The target is a TonB family protein from Sphingomonas: MNPSIPSEVRKRGISGTAYLVCRVQRNKHLRNCSVLKETPAGSGFGAAALAASPKFRIYPPEVDGKPSDLAWVIVPIEYHFQE

The starting nanobody, numbered sequentially rather than by an antibody scheme: QVQLVESGGGSVQAGGSLRLSCAASGNTGSIVMWGWFRQAPGKEREGVAALASIVDTTYYADSVKGRFTVSLDNAKNTVYLQMNSLKPEDTALYYCAAQVRRGRYIVLSWSAFDYWGQGTQVTVSA

A model of the two together, with the target as the first chain:
């Protein structure tokens, strides 16, 4: 299911960013995601990004020269208004 | 490439305060996480404080929580470490470090810092 962008946000034509904090899995899936920040505050972009997060794929970061498939990351998700 | 230069170290009595500065130059727009580390004689280097400025989030070692504060002057590309209520145990060489963007995310690990300063000495006498 595509994340629902709140209808009021769509009607107002707002761009913004959601910041999720998640644990990256070896299979590139994200687990244990939560919303860290959204801009504008109260926009709903955080909830939209969280709902979409099962579809995100992130290559596990390297830590000490080794792939770390259980690393915590902050993931910026940008939403751009398109006229 | 990012260059980091620390300053503000020195000697102080226990209970005193110091403010460290770290000026960044080069590709500073790529920095996603700023960090302060320290290494005491005979010990391994440890993370002290970190700042993910785009999300206004800070992280501190338990031993310094409530006493140390990391902050950033983005216009000057300078990160600070305000150290209050200093103890002899805080005596160490303090390093500034930076994590640069290497994808579309920020890695939350003390092991994920890419660039390092040369360090500034802090000595706290009893």
């Amino acid at each position: 299911m595509n994340p629902s962008i709140p209808s009021e946000v769509r009607k107002r034509g707002i761009s913004g960013t959601a910041y999720l904090v998640c644990r990256v899995q070896r299979n590139k899936h994200l687990r244990n995601c939560s919303v860290l920040k959204e801009t504008p505050a109260g926009s709903g972009f955080g909830a939209a990004a969280l709902a979409a997060s099962p579809k995100f794929r992130i290559y596990p970061p390297e830590v000490d020269g080794k792939p770390s498939d259980l690393a915590w990351v902050i993931v910026p998700i940008e939403y751009h208004f398109q006229e | 490439q990012v260059q980091l230069v620390e300053s503000g170290g020195g000697s102080v009595q226990a209970g005193g305060s110091l403010r460290l500065s770290c000026a960044a130059s080069g590709n500073t727009g790529s920095i996603v996480m700023w960090g302060w580390f320290r290494q005491a004689p005979g010990k391994e280097r440890e993370g002290v404080a970190a700042l993910a400025s785009i999300v206004d989030t800070t992280y501190y070692a338990d031993s310094v929580k409530g006493r140390f504060t990391v902050s950033l002057d983005n216009a000057k590309n300078t990160v600070y470490l305000q150290m209050n209520s200093l103890k002899p145990e805080d005596t160490a060489l303090y390093y500034c470090a930076a994590q640069v963007r290497r994808g579309r995310y920020i890695v939350l690990s003390w092991s994920a810092f890419d660039y390092w300063g040369q360090g500034t000495q802090v000595t706290v006498s009893a």

Every structure and binding effect described here is a computational prediction, not a measurement.

## Mutant 1

With p.Arg104Val, p.Leu108Phe, p.Ser109Ile and p.Ser111Thr, predicted binding is greatly reduced relative to the starting design. Originally, CDR3 pairs with a target strand through backbone hydrogen bonds, Ile106 to target Ile74 and Leu108 to target Trp72. Here the pose shifts and those bonds pass to binder residues 107 and 109. This slip in register may be the problem, since the binder's Tyr105 and Ile54 both lose hydrogen bonds.

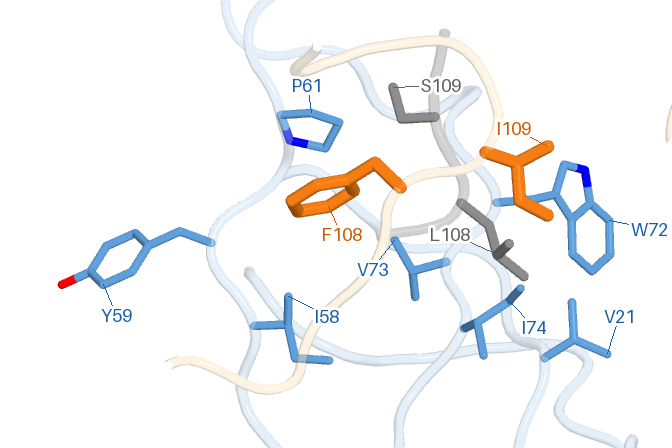
Swaps p.Leu108Phe and p.Ser109Ile near target Pro61 and Trp72, with the old binder overlaid on the new pose (old side chains gray, new orange, target blue). Here and below, any dashes link polar atoms that lie close in one sampled model; the text counts only contacts that most of the models share.

## Mutant 2

Combining p.Val55Phe, p.Tyr105Gly and p.Ile106Asp is predicted to weaken binding severely. No reliable pose emerges, so only the old contacts offer clues. Glycine removes a ring that lies against target Ile58, Pro61, Val73 and Val75, while aspartate would put a charge beside the target's hydrophobic Ile74.

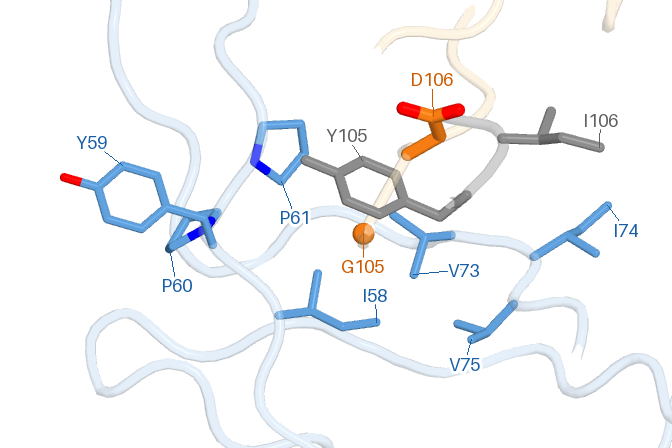
Swaps p.Tyr105Gly and p.Ile106Asp on the earlier pose, near target Ile58, Pro61 and Ile74.

## Mutant 3

The CDR2 pair p.Val55Ile and p.Tyr59Asn reduces predicted binding. Ile55 keeps valine's contacts with target Tyr19, Leu36 and Ile74 but loses target Lys37, as does the neighboring backbone hydrogen bond from Ile54. Asn59 gives up a glancing contact with target Ile74. Either swap could be responsible.

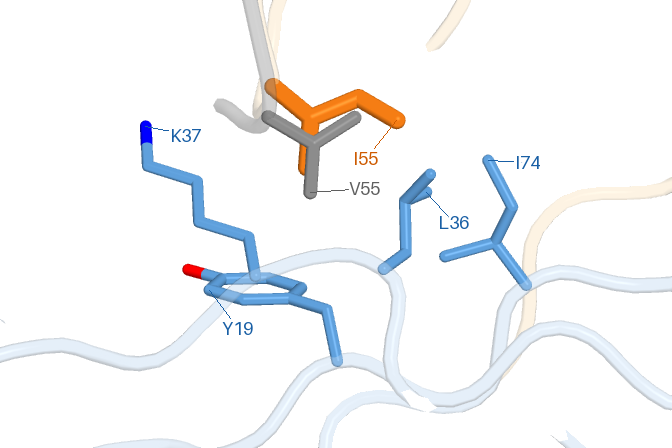
Swap p.Val55Ile among target Tyr19, Leu36, Lys37 and Ile74.

## Mutant 4

The mutant carrying p.Tyr105Leu, p.Ile106Gln and p.Leu108Met is predicted to bind far more weakly. Both strand-pairing bonds survive, but Leu105 reaches only target Val75, and Met108 lacks leucine's contact with target Val73. Backbone pairing alone seems insufficient without side chains covering the adjacent hydrophobic surface.

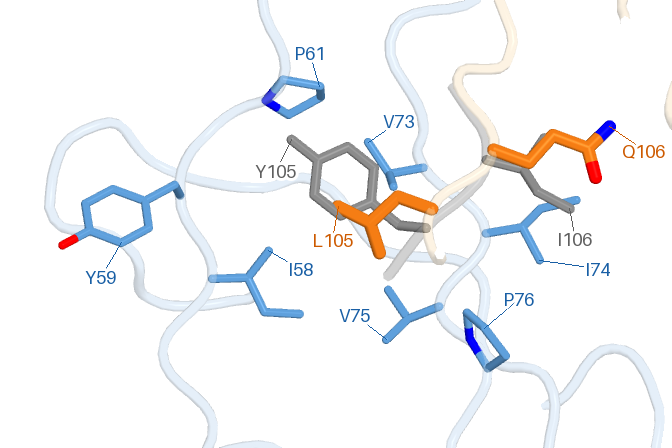
Swaps p.Tyr105Leu and p.Ile106Gln beside target Val73, Ile74 and Val75.

## Mutant 5

Predicted binding improves with p.Gly103Asn and p.Ser111Gly, and this becomes the current lead. Position 103 has no stable contact before or after. Where Ser111 only grazes target Val63 and Asp64, Gly111 bonds backbone to backbone with Asp64, and binder Ser109 settles against Val63. Glycine's conformational freedom plausibly lets CDR3 approach this target loop, though the swap is not tested alone.

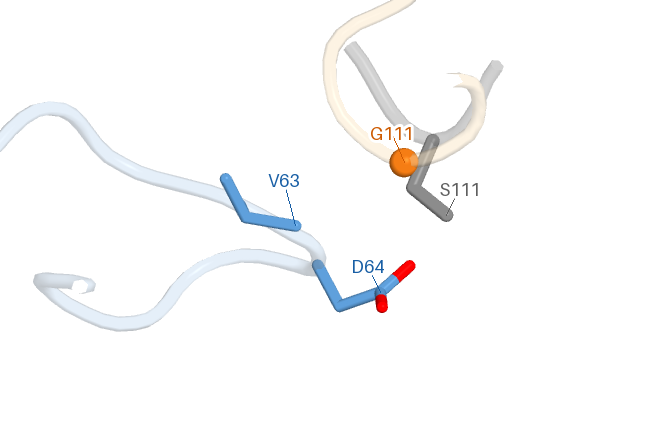
Swap p.Ser111Gly next to target Val63 and Asp64.

## Mutant 6

Together, p.Ile54Val, p.Thr57Arg and p.Val107Thr are predicted to be roughly neutral, so the current lead stays. Val54 preserves the contacts with target Tyr19 and Lys37, and Thr107, similar in shape to valine, still rests on target Pro61. Arg57 turns a faint contact with target Leu36 into packing and a hydrogen bond to its backbone, without evident net benefit.

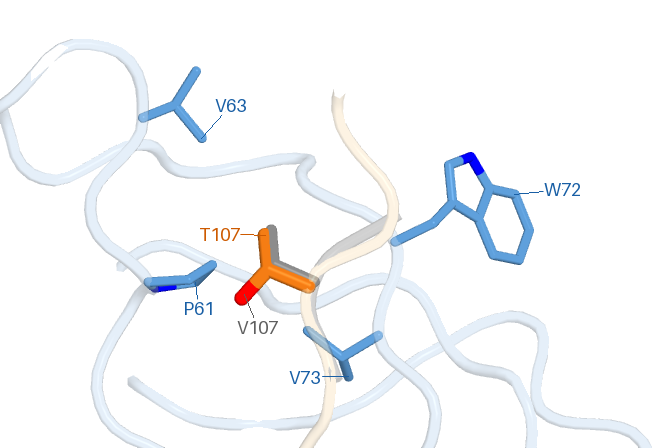
Swap p.Val107Thr near target Pro61, Val63 and Val73.

## Mutant 7

Introducing p.Asp56Asn and p.Leu108Arg is predicted to be strongly deleterious. Neutral Asn56 cannot keep the salt bridge to target Lys37. The pose also moves, with Arg108 meeting target Glu78 and His80 instead of Trp72 and Ile74, perhaps because its charge suits leucine's nonpolar site poorly.

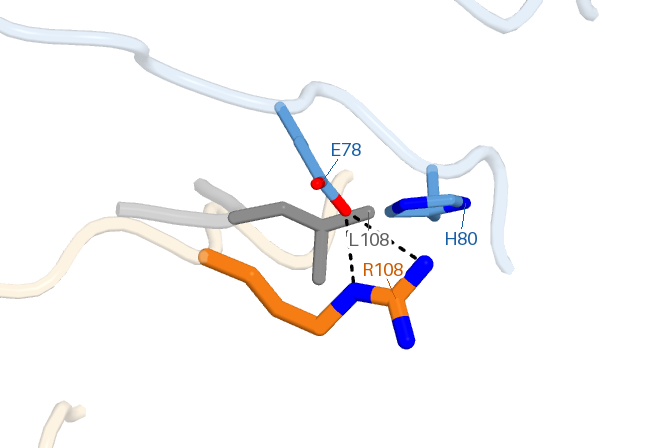
Swap p.Leu108Arg by target Glu78 and His80, with the old binder overlaid on the new pose.

## Mutant 8

Predicted binding falls sharply with p.Arg102Tyr, p.Ile106Asn and p.Leu108Trp. The binder cannot be placed with confidence. Arg102 has no regular target contact in the current lead, so suspicion falls on the strand-pairing positions: asparagine is a polar partner for target Ile74, and tryptophan may be too bulky beside target Trp72.

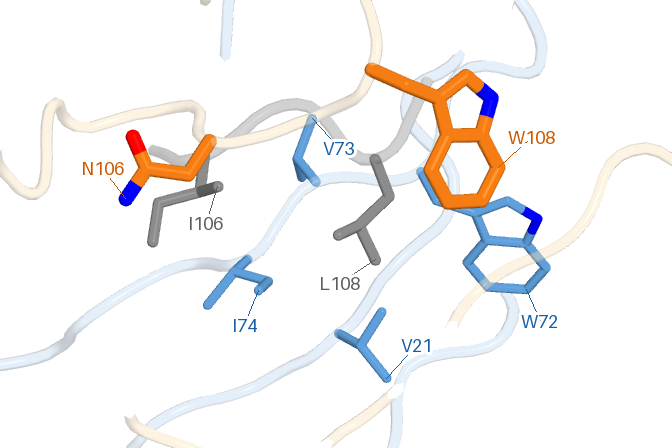
Swaps p.Leu108Trp and p.Ile106Asn with target Trp72, Val73 and Ile74.

## Mutant 9

The set p.Val55Tyr, p.Asp56Tyr and p.Tyr105Met is predicted to weaken binding greatly. Tyr55 loses target Tyr19 and Ile74, and both the salt bridge and Ile54's hydrogen bond to target Lys37 disappear. Met105 retains much of tyrosine's packing but misses target Val75 and the backbone of target Tyr59. Both binder loops suffer, so the blame cannot be divided.

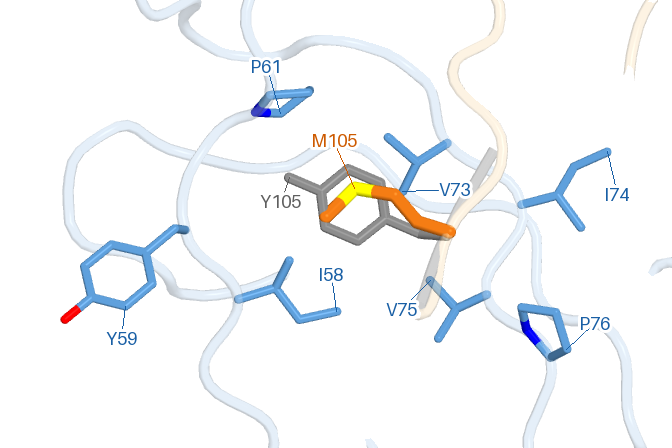
Swap p.Tyr105Met among target Ile58, Pro61, Val73 and Val75.

## Mutant 10

With p.Ile54Val, p.Thr57Arg, p.Arg104Gly and p.Val107Thr, the nanobody is predicted to bind more tightly, and all four swaps enter the current lead. Only p.Arg104Gly separates this from mutant 6, so it earns the credit in this background. The contacts do not explain why: both arginine and glycine merely brush target Pro76. Glycine may ease the loop's conformation.

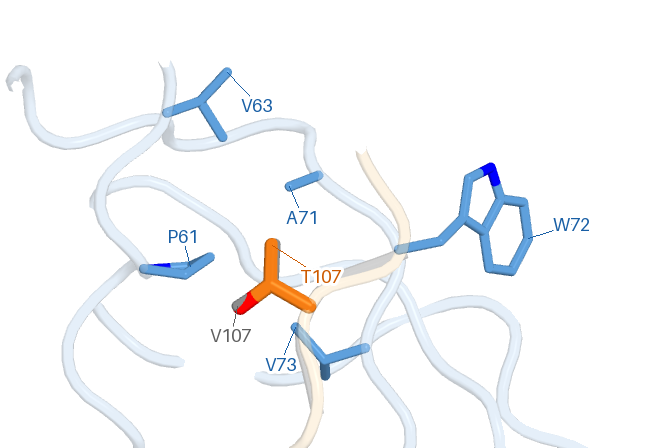
Swap p.Val107Thr with target Pro61, Val63 and Trp72.

## Mutant 11

Making p.Val54Ile, p.Tyr105Gly, p.Thr107Lys and p.Leu108Tyr reduces predicted binding drastically. As in mutant 2, which also has Gly105, there is no trustworthy pose. Losing the ring is a likely contributor, although a lysine facing target Pro61 or a larger residue beside target Trp72 could also hurt.

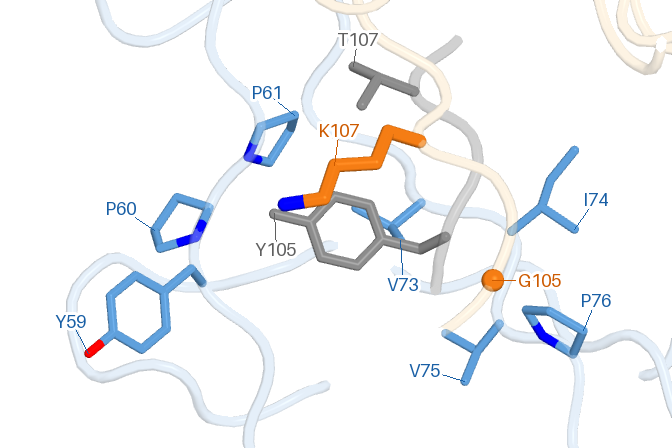
Swaps p.Tyr105Gly and p.Thr107Lys near target Pro61, Val73 and Val75.

## Mutant 12

The trio p.Arg101Gly, p.Asn103Asp and p.Tyr105His is predicted to strengthen binding and joins the current lead. His105 still covers target Ile58, Val73 and Val75, although it gives up target Pro61 and the bond to target Tyr59. Asp103 skims target Pro76, position 101 stays out of steady contact, and Asp56's salt bridge to target Lys37 shows up again. Reduced positive charge on CDR3 might help, but the contacts single out no swap.

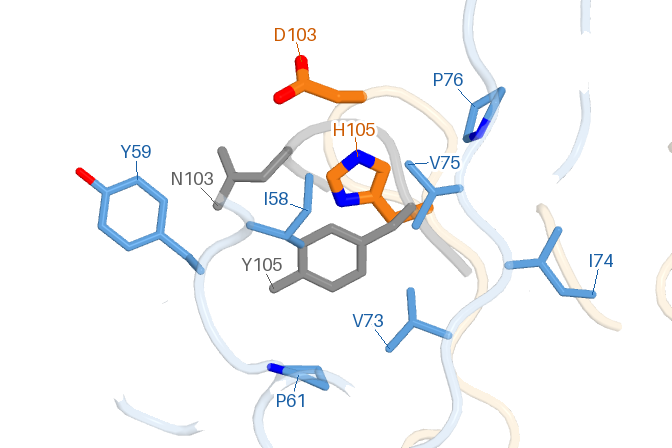
Swaps p.Tyr105His and p.Asn103Asp with target Ile58, Val73, Val75 and Pro76.

## Mutant 13

Predicted binding is much reduced by p.Asp103Phe, p.His105Tyr, p.Thr107Phe and p.Leu108Ile. Phe107 reaches target Val73, which position 105 now misses, and Ile108 keeps leucine's contacts. Elsewhere, the salt bridge to target Lys37 and the hold on target Val63 and Asp64 are lost, suggesting that added bulk disturbs the wider fit.

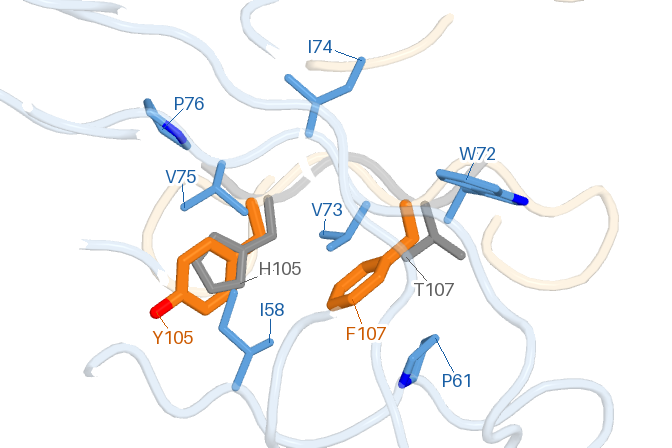
Swaps p.His105Tyr and p.Thr107Phe beside target Ile58, Pro61 and Val73.

## Mutant 14

Restoring three starting residues with p.Gly104Arg, p.His105Tyr and p.Gly111Ser is predicted to be highly deleterious. Arg104 gains a salt bridge to target Glu78, and Tyr105 recovers its bond to target Tyr59. However, position 111 loses its backbone bond to target Asp64, and Ser109 leaves target Val63. New polar contacts evidently do not guarantee a better design.

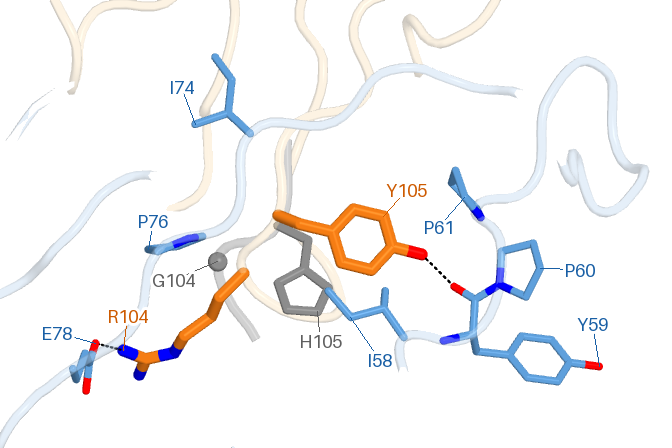
Swaps p.His105Tyr and p.Gly104Arg with target Tyr59, Pro61 and Glu78.

## Mutant 15

The pair p.His105Tyr and p.Gly111Ser greatly reduces predicted binding, so the previous drop does not require Arg104. Tyr105 lacks histidine's contact with target Val75, Ser111 has no stable partner, and Ser109 again comes off target Val63. This fits a role for Gly111, although the two swaps remain confounded.

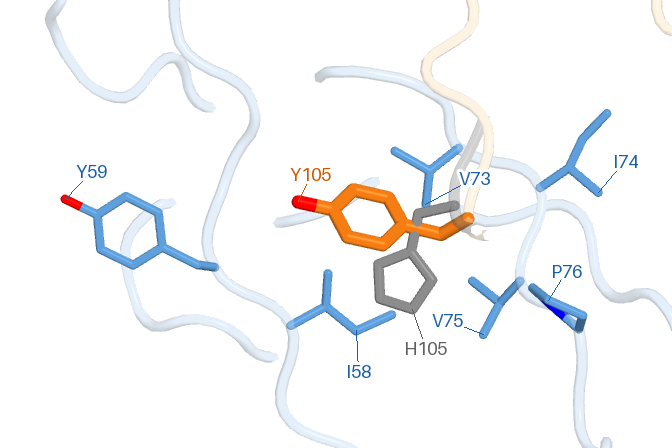
Swap p.His105Tyr near target Ile58, Val73 and Val75.

## Mutant 16

With p.Asp103Tyr and p.Ile106Val, the nanobody is predicted to bind much more weakly. No dependable pose is found. Valine trims one carbon from the side chain lying on target Ile74, while tyrosine replaces a small acid near target Pro76 with a large ring. Neither old contact clearly explains so large an effect.

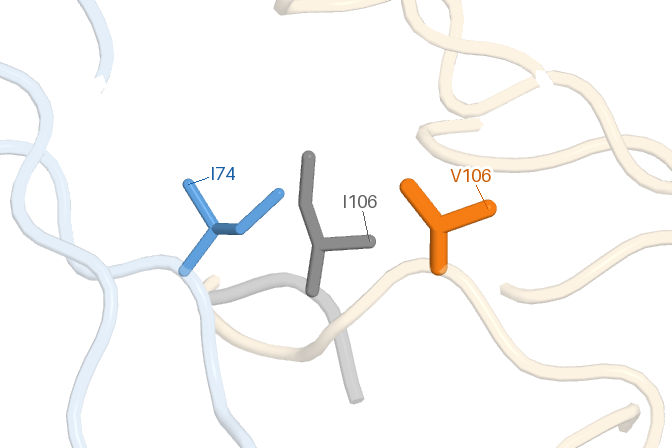
Swap p.Ile106Val on the earlier pose, beside target Ile74.

## Mutant 17

The combination p.Val55Glu, p.Asp56Ser, p.Gly104Leu and p.Thr107Arg is predicted to weaken binding sharply. The pose is uncertain. Judging from the current lead, Glu55 would bring charge against target Tyr19, Leu36 and Ile74, Ser56 would forfeit the salt bridge, and Arg107 might crowd target Pro61.

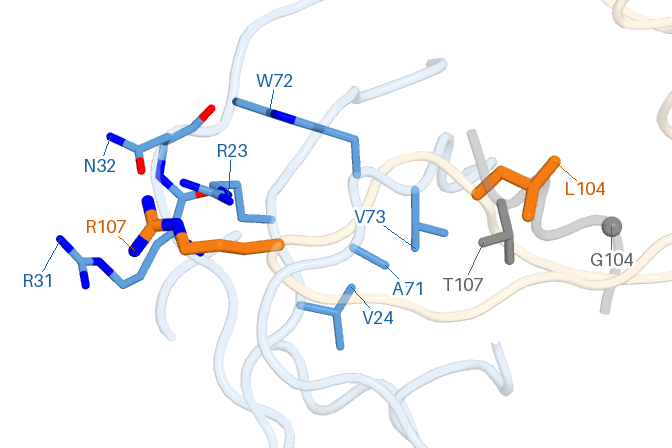
Swaps p.Thr107Arg and p.Gly104Leu on the earlier pose, with target Arg23, Arg31, Trp72 and Val73.

## Mutant 18

Applying p.His105Tyr, p.Thr107Val and p.Gly111Ser leaves predicted binding far lower. The contacts look reasonable: Tyr105 bonds to target Tyr59, Val107 keeps target Pro61, and Ser111 meets target Val63 and hydrogen-bonds to Asp64. Yet, as in mutants 14 and 15, the backbone-to-backbone bond at 111 and Ser109's packing are missing, which may be the shared weakness.

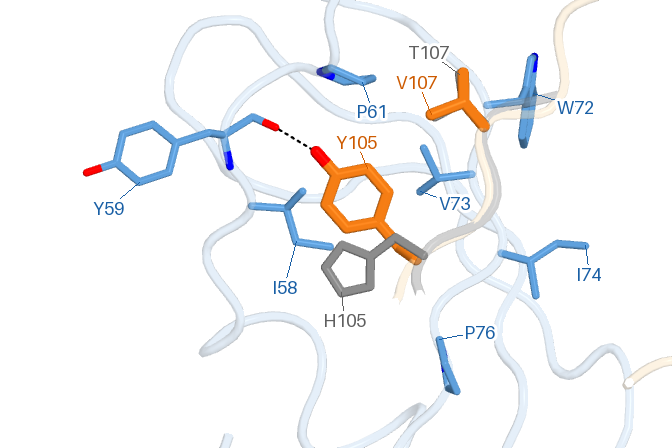
Swaps p.His105Tyr and p.Thr107Val among target Ile58, Tyr59, Pro61 and Val73.

## Mutant 19

Together, p.Gly104His, p.Ile106Gly, p.Ser109Phe and p.Gly111Asp are predicted to be severely deleterious. Without a convincing pose, the causes can only be inferred. Gly106 has no side chain to offer target Ile74, Phe109 may crowd target Val63, and Asp111 could repel target Asp64.

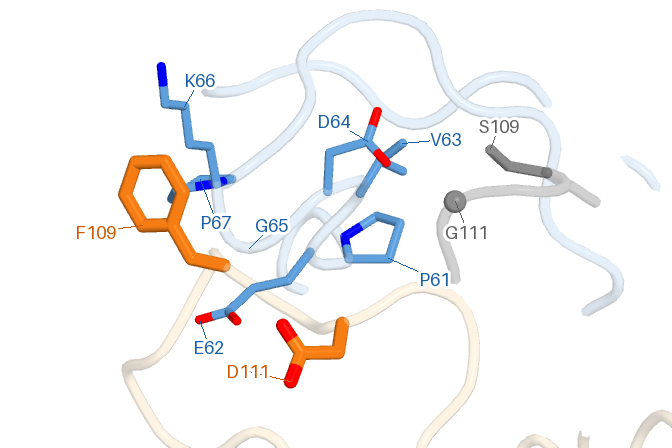
Swaps p.Ser109Phe and p.Gly111Asp on the earlier pose, near target Val63 and Asp64.

## The final design and what the target wants

The best design overall is mutant 12: QVQLVESGGGSVQAGGSLRLSCAASGNTGSIVMWGWFRQAPGKEREGVAALASVVDRTYYADSVKGRFTVSLDNAKNTVYLQMNSLKPEDTALYYCAAQVGRDGHITLSWGAFDYWGQGTQVTVSA

It carries p.Ile54Val, p.Thr57Arg, p.Arg101Gly, p.Gly103Asp, p.Arg104Gly, p.Tyr105His, p.Val107Thr and p.Ser111Gly relative to the start. Its predicted binding is greatly improved, and its interface is modelled with confidence.

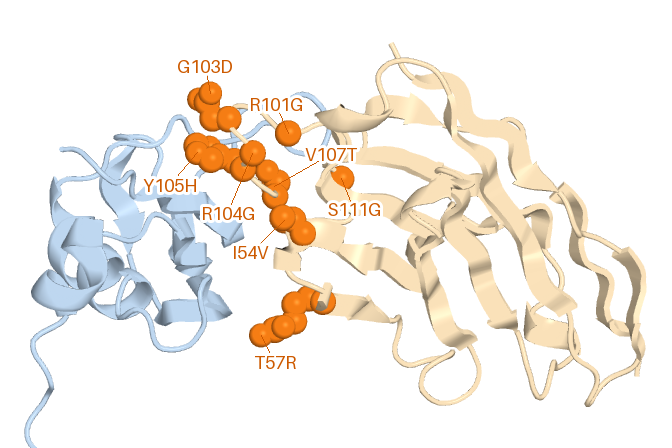
The final complex, with the target pale blue, the binder pale orange and side chains that differ from the start as orange spheres.

The predictions favor a CDR3 that pairs with the target strand at Trp72 and Ile74, using aliphatic Ile106 and Leu108. Alongside, they favor a ring at 105, histidine in the best design, over target Ile58, Val73 and Val75, and a compact residue at 107 against target Pro61. Glycine is preferred to arginine at 104, while Ser109 and Gly111 engage the target loop at Val63 and Asp64.

In CDR2, the favored pattern is compact hydrophobic residues at 54 and 55 against target Tyr19, with Asp56 paired to target Lys37 and Arg57 tolerated at target Leu36.

The predictions argue against stripping the side chain from 105 or 106, putting polar residues at 106, adding bulk or charge at 55, 107 or 108, and replacing Asp56 or Gly111. Most of these preferences come from swaps made in groups, so they are firmer as a pattern than as rules for single positions.